Engineer: The target is Rho GTPase-activating protein gacQ from Dictyostelium discoideum: GSLPFLFEEELPTILVQTIDYLQLFGLQTPGIFRENGSLASIQSYRSLYDNDKPVNFPPHEAHVVASLLKAYLRELKVPLCTFEHYDMFIACESIADEKVKVELLKKVIAHLPPFNRKVMKYIFSFLQKVVENSNVNKMTPDALSIVFLPTILRPQANTDLEILQFTVEDSKSTKTLMSSILLNYDEIF

The starting nanobody, numbered sequentially along its chain, is: EVQLVESGGGLVQPGGSLRLSCAASGFNIEDSYAISWVRRAPGKGEELVARIYPYSGSTYYADSVKGRFTISADISKNTAYLQMNSLRVEDTAVYYCARGYDWVTGDSWGYTFDYWGQGTLVTVSS

This is the structural model for those sequences.
């Protein structure tokens, strides 16, 4: 039988399982989140999750698991940062005073739906560990801004091509948002 | 400012070799970026020829060039290279060096290029 889901406040299984794996096996992996794993492997694991099948990641799959996490976040029907707050996040980038920018970011994140904020807090706590290991994995806050931010922040679009086009245009205008959140995590969350 | 400057193109006979260079400035190629070679041939669109992730040495090659082309990087010189051997007339194109990164949707890989060089012409002709 199936168990009814009475609350949609629990962290998604794929999110927890991928982050748990990456905390054990991904923090020392050069280029984590920057290199794609095998597309065939990513699609195979995605199929297992879509069909509620057990997933066990073998050793040495860090790039695949990181890619799967990014794919999961990008494919959410409504992105983690929501379409409603997109313009507010973009506006934060134009603020020159870092203290003012961080104060606004704190307010924007506080206005996200509570579940979205919970997931963001969880993900960014993990990404801090990635940054802490950047001398080995080479993933600085700036590198994560390029490769990870588009998975959680995008304008409303109808196709993957439109999403890619907006990602290219917006990556030039959102250089510091990820860094500002990561470096000021305790103040923001 | 980020710049990518290609060099090494020219006229070569079929079966010959050329080595293209892509000198990067304004960023360190090791720190977060893939470097790619993309070509545009007359009457054809853009083709991703090769990509390298300098921090790990991981590479990708289009099927059309596998076994003939080798991409490499010298982190200390902040430069990527494309060694092109056994050149064919169909390799005639303008070759661009581009900085970018990958992202994944469920059904495909996406590539985002934020800076491009100005290109270098390779002509393979008798």
């Amino acid at each position: 039988g199936s168990l009814p889901f009475l609350f949609e406040e629990e962290l998604p299984t794929i999110l927890v399982q991928t982050i748990d794996y990456l905390q054990l096996f991904g923090l020392q992996t050069p280029g984590i989140f920057r290199e794609n794993g095998s597309l065939a492997s990513i699609q195979s694991y995605r199929s297992l999750y879509d069909n509620d099948k057990p997933v066990n990641f073998p050793p040495h799959e860090a790039h695949v698991v990181a890619s799967l996490l990014k794919a999961y976040l990008r494919e959410l029907k409504v992105p983690l940062c929501t379409f409603e707050h997109y313009d507010m996040f973009i506006a934060c980038e134009s603020i020159a005073d870092e203290k003012v920018k961080v104060e606004l970011l704190k307010k924007v994140i506080a206005h996200l739906p509570p579940f979205n904020r919970k997931v963001m807090k969880y993900i960014f706590s993990f990404l801090q560990k990635v940054v802490e290991n950047s001398n080995v994995n080479k993933m600085t806050p700036d590198a994560l801004s390029i490769v990870f931010l588009p998975t959680i922040l995008r304008p409303q679009a109808n196709t993957d091509l439109e999403i890619l086009q907006f990602t290219v245009e917006d990556s030039k205008s959102t250089k510091t948002l990820m860094s500002s959140i990561l470096l000021n995590y305790d103040e923001i969350f | 400012e980020v710049q990518l400057v290609e060099s090494g193109g020219g006229l070569v006979q079929p079966g010959g070799s050329l080595r293209l260079s892509c000198a990067a400035s304004g960023f360190n190629i090791e720190d977060s970026y893939a470097i790619s070679w993309v070509r545009r041939a007359p009457g054809k669109g853009e083709e991703l020829v090769a990509r390298i992730y300098p921090y790990s040495g991981s590479t990708y090659y289009a099927d059309s060039v596998k076994g003939r082309f080798t991409i490499s990087a010298d982190i200390s010189k902040n430069t990527a290279y494309l060694q092109m051997n056994s050149l064919r007339v169909e390799d005639t194109a303008v070759y661009y060096c581009a900085r970018g990164y990958d992202w994944v949707t469920g059904d495909s890989w996406g590539y985002t290029f934020d800076y491009w060089g100005q290109g270098t012409l390779v002509t393979v002709s008798s």

Analyst: Every structure and outcome here is computed; none is measured.

Engineer: What would you expect from the binder replacements S32→E in CDR1 and D102→H, W103→Y, Y111→I and F113→E in CDR3?

Analyst: Expect equally poor binding. Neither design has a reliable placement on the target, so there are no contacts to interpret. The start remains the incumbent, our best design so far.

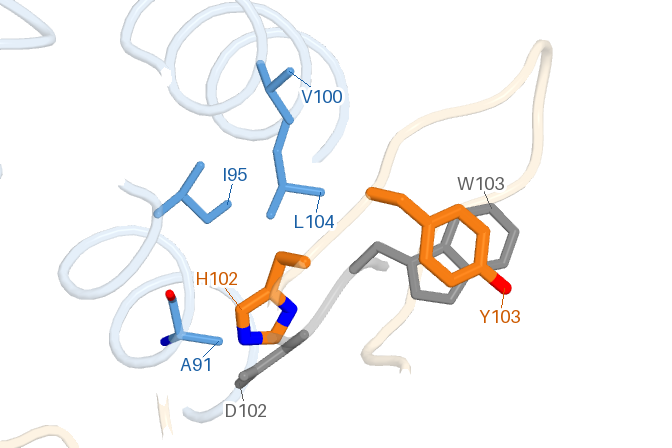
D102→H and W103→Y near target A91, I95, V100 and L104, with the old binder laid onto the new pose, old side chains gray, new ones orange and target residues blue. Dashes in these pictures mark polar contacts in a single prediction; the text counts only contacts that most of the models share.

Engineer: What happens with W103→Y, V104→I, T105→Y, Y111→S and T112→F, all in CDR3?

Analyst: Predicted binding increases, and all five enter the incumbent. Its placement is still uncertain, so contacts cannot explain the gain.

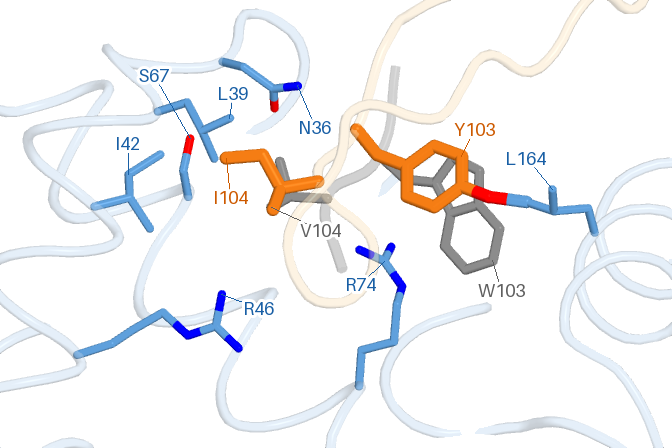
V104→I and W103→Y near target N36, L39, I42 and R74.

Engineer: Do S32→Q and F112→Q damage the interface?

Analyst: Yes, predicted binding suffers, so both are dropped. Losing an aromatic surface at 112 might matter, but neither design settles clearly enough to tell.

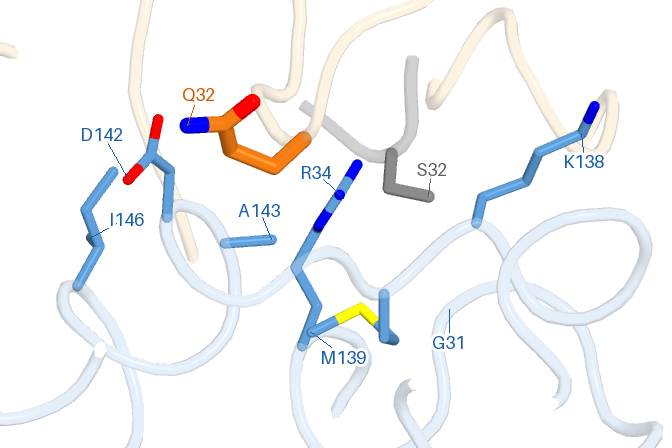
S32→Q near target R34, K138 and M139.

Engineer: Do S32→D, D102→T and W109→L improve or worsen binding?

Analyst: They worsen it in the prediction, and the incumbent stays. A negative charge moves from CDR3 to CDR1 and a large ring disappears, but without a dependable pose the cause is unclear.

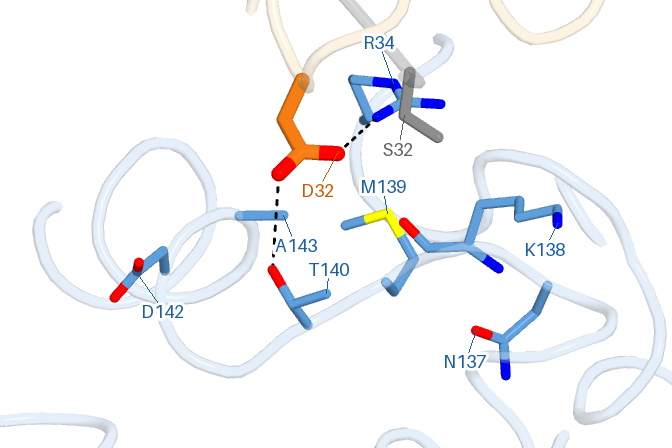
S32→D near target R34, K138 and D142.

Engineer: With W109→T alone, is binding tighter or looser than the incumbent's?

Analyst: Neither; it is predicted to bind about as well. This CDR3 threonine rests against target L39, whereas the tryptophan has no reliable placement. The large ring seems dispensable, but the replacement is not kept.

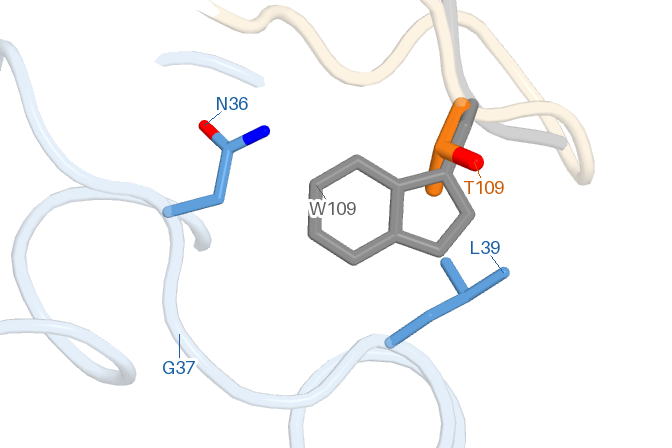
W109→T near target N36, G37 and L39.

Engineer: What would you expect from S36→H in CDR1 with Y103→E and W109→T?

Analyst: Expect much stronger binding; this becomes the incumbent. The binder now has a defined pose, with E103 forming salt bridges to K70 and R74 on a target helix and lying against R74. A carboxylate suits that positive patch in a way neutral tyrosine cannot. Binder H36 and T109 make no consistent contact, and W109→T alone looks neutral, so E103 is the likeliest cause, though H36 could help indirectly.

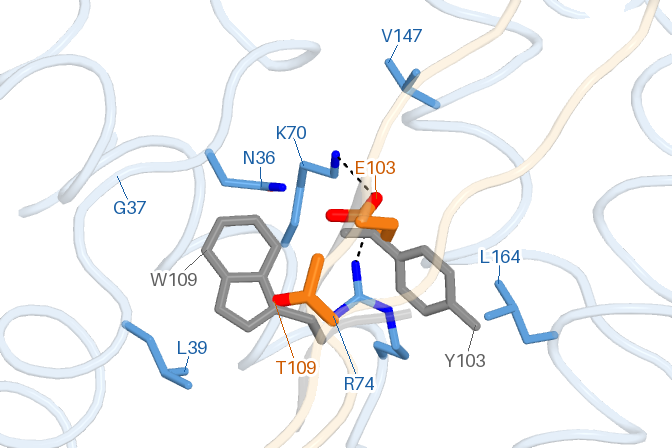
Y103→E and W109→T with target L39, K70 and R74.

Engineer: What happens with S32→Y, G100→E and F112→Y?

Analyst: Predicted binding falls sharply, and the incumbent stays. Its S32 hydrogen-bonds with target R34 and K138, while in CDR3 its G100 grazes R34 and F112 lies against target L164 and V168. The variant loses that defined pose. Crowding at 32 or 100 is plausible, as is a hydroxyl disturbing the hydrophobic contact at 112.

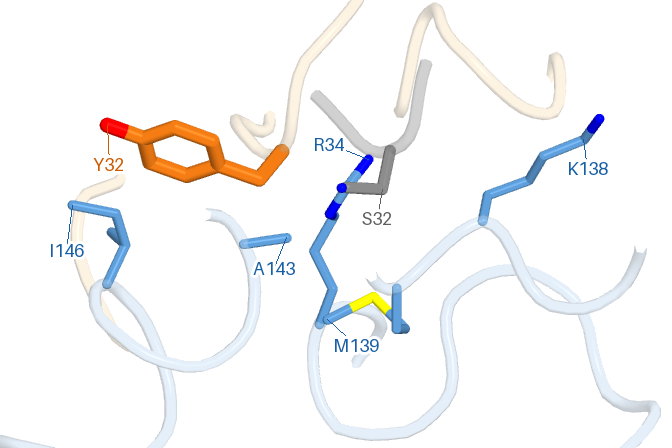
S32→Y near target R34, K138 and M139.

Engineer: Does Y101→W in CDR3 damage the interface?

Analyst: No, predicted binding holds. Either ring sits against target R34, I146 and V147, suggesting tyrosine already covers this surface adequately. Binder S32 gains contact with R34 and I104 with target I42, while Y105 leaves target L164. The incumbent keeps Y101.

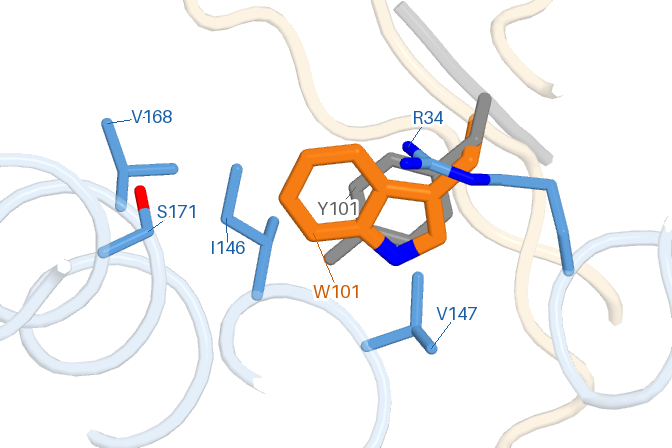
Y101→W near target R34, I146 and V147.

Engineer: Do D102→N and T109→V improve or worsen binding?

Analyst: They slightly worsen predicted binding and are dropped. Binder 102 keeps its backbone hydrogen bond to target N36, and 109 still has no lasting contact, so the contacts do not explain the dip.

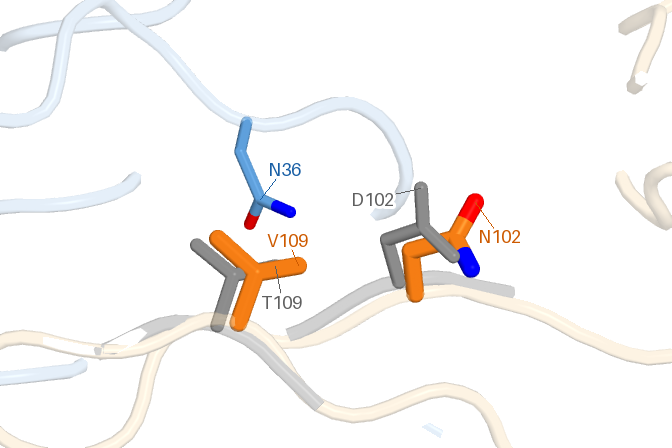
D102→N and T109→V with target N36.

Engineer: With I29→F in CDR1, plus G110→Y and F112→I in CDR3, is binding tighter or looser?

Analyst: Tighter in the prediction, making this the incumbent. Binder Y110 reaches target L164, where glycine makes no steady contact, while I112 keeps L164 but gives up V168. Binder F29 stays off the interface, and S32 gains packing against target R34. Covering the hydrophobic leucine with a ring may help, but this round isolates no replacement.

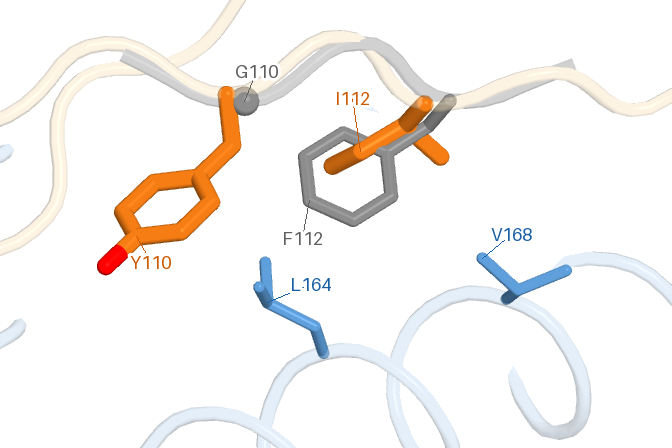
F112→I and G110→Y near target L164 and V168.

Engineer: What would you expect from S32→L with S58→E in CDR2?

Analyst: Expect much weaker binding; neither is kept. Leucine touches target G31 and K138 and retains the backbone bond to R34, but lacks serine's hydroxyl bonds to R34 and the K138 backbone. Binder 58 only brushes target E35 either way. Elsewhere, binder G106 loses a hydrogen bond to target Q43, and Y105 gains one to target T167. Leucine may be too bulky and nonpolar between these target loops.

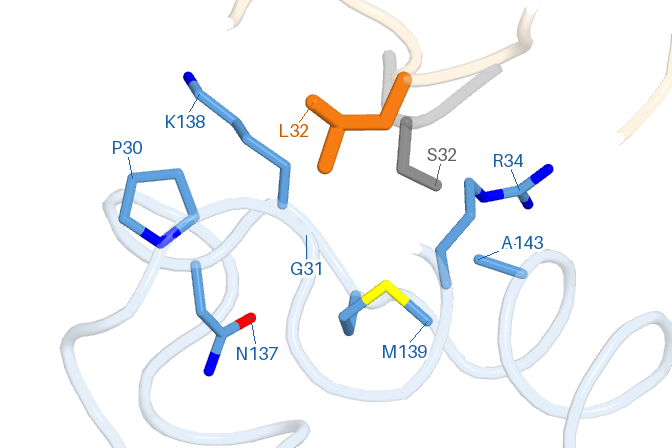
S32→L near target G31, R34 and K138.

Engineer: What happens with D31→S and S32→T in CDR1, plus Y105→W and Y115→H in CDR3?

Analyst: Predicted binding increases, and all four join the incumbent. Binder T32 keeps the backbone bond to target R34 and adds packing against M139. It also loses serine's side-chain bonds, so size may explain the leucine result better than those bonds do. Binder W105 stays against target R74 and trades L164 for I163, while 31 and 115 remain without steady contacts. Binder E103 loses its packing on R74, and G106 its bond to Q43. Better packing at 32 or 105 may outweigh these losses, though their shares cannot be separated.

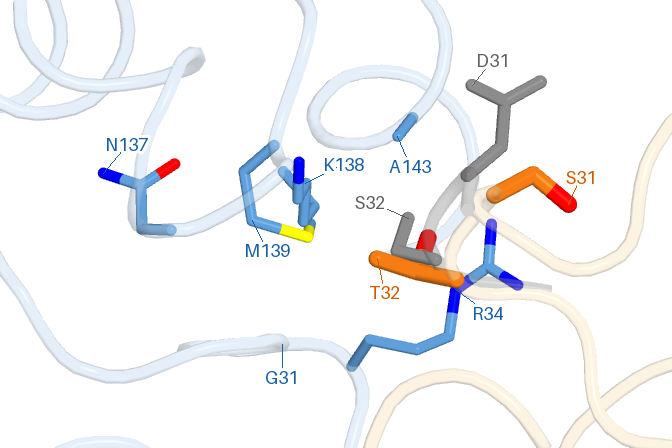
S32→T and D31→S near target R34, K138 and M139.

Engineer: Do Y55→N in CDR2, W105→S and G106→L damage the interface?

Analyst: Yes, predicted binding suffers badly, so the incumbent stands. Binder Y55 covers target P30, G31 and E35 and hydrogen-bonds to E35, whereas asparagine merely skims P30. Serine at 105 likewise surrenders tryptophan's packing on target R74 and I163. Binder T32 shifts from target R34 and M139 toward P30 and G31, with S31 taking over the R34 bond. Losing both rings probably costs more than L106 recovers through backbone bonds to target R46 and E75.

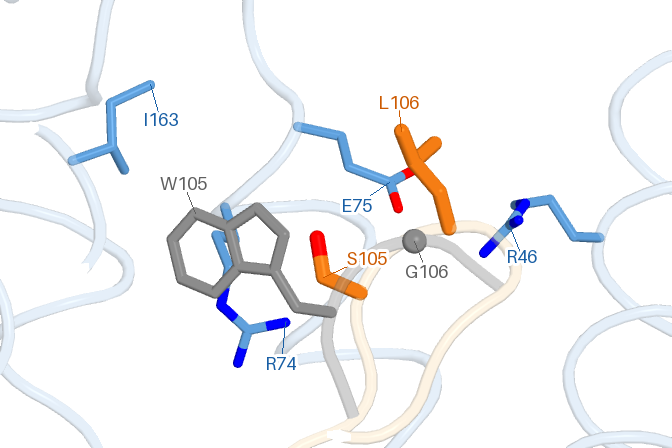
W105→S and G106→L near target R46, R74, E75 and I163.

Engineer: Do S56→H in CDR2 and D102→H improve or worsen binding?

Analyst: They greatly worsen predicted binding and are dropped. The contacts do not explain it: binder 56 and 102 keep their hydrogen bonds to target E35 and N36, respectively, and add packing on P30 and N36, with further contacts appearing elsewhere. Histidine's bulk or the lost negative charge might be responsible.

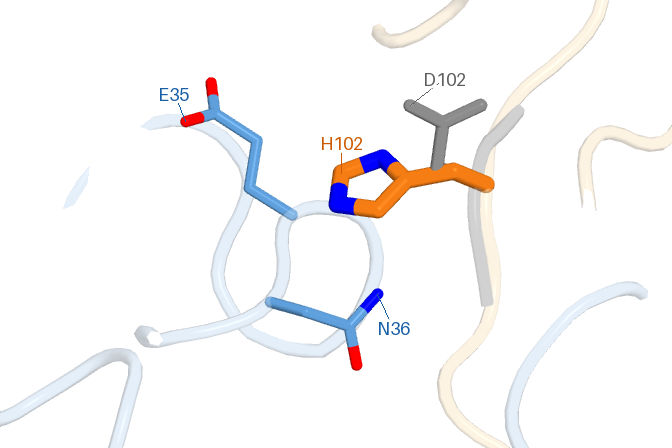
D102→H near target E35 and N36.

Engineer: Which design is best overall?

Analyst: The round twelve incumbent, predicted to bind far better than the start, with moderate confidence in its interface. It carries I29→F, D31→S, S32→T, S36→H, W103→E, V104→I, T105→W, W109→T, G110→Y, Y111→S, T112→I and Y115→H.

Its sequence is: EVQLVESGGGLVQPGGSLRLSCAASGFNFESTYAIHWVRRAPGKGEELVARIYPYSGSTYYADSVKGRFTISADISKNTAYLQMNSLRVEDTAVYYCARGYDEIWGDSTYSIFDHWGQGTLVTVSS

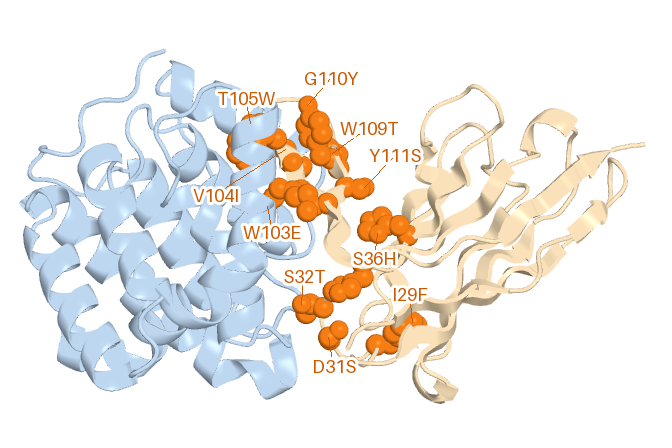
The final complex, with the target pale blue, the binder pale orange and side chains that differ from the start as orange spheres.

Engineer: What does this target want from a binder?

Analyst: The predictions favor an acidic residue at binder 103, facing target K70 and R74, with aromatics nearby: 101 against target R34, I146 and V147, and 105 against R74 and I163. Binder D102 bonds through its backbone to target N36, and hydrophobic I104 rests on N36 and L39.

Along the target loop bearing R34 and E35, they favor a small hydroxyl-bearing residue at binder 32, supported by the rings of Y33, Y53 and Y55 and a hydrogen bond from S56. They disfavor bulk at 32, stripping the rings from 55 and 105, and replacing D102, although each of those warnings rests on rounds with several replacements.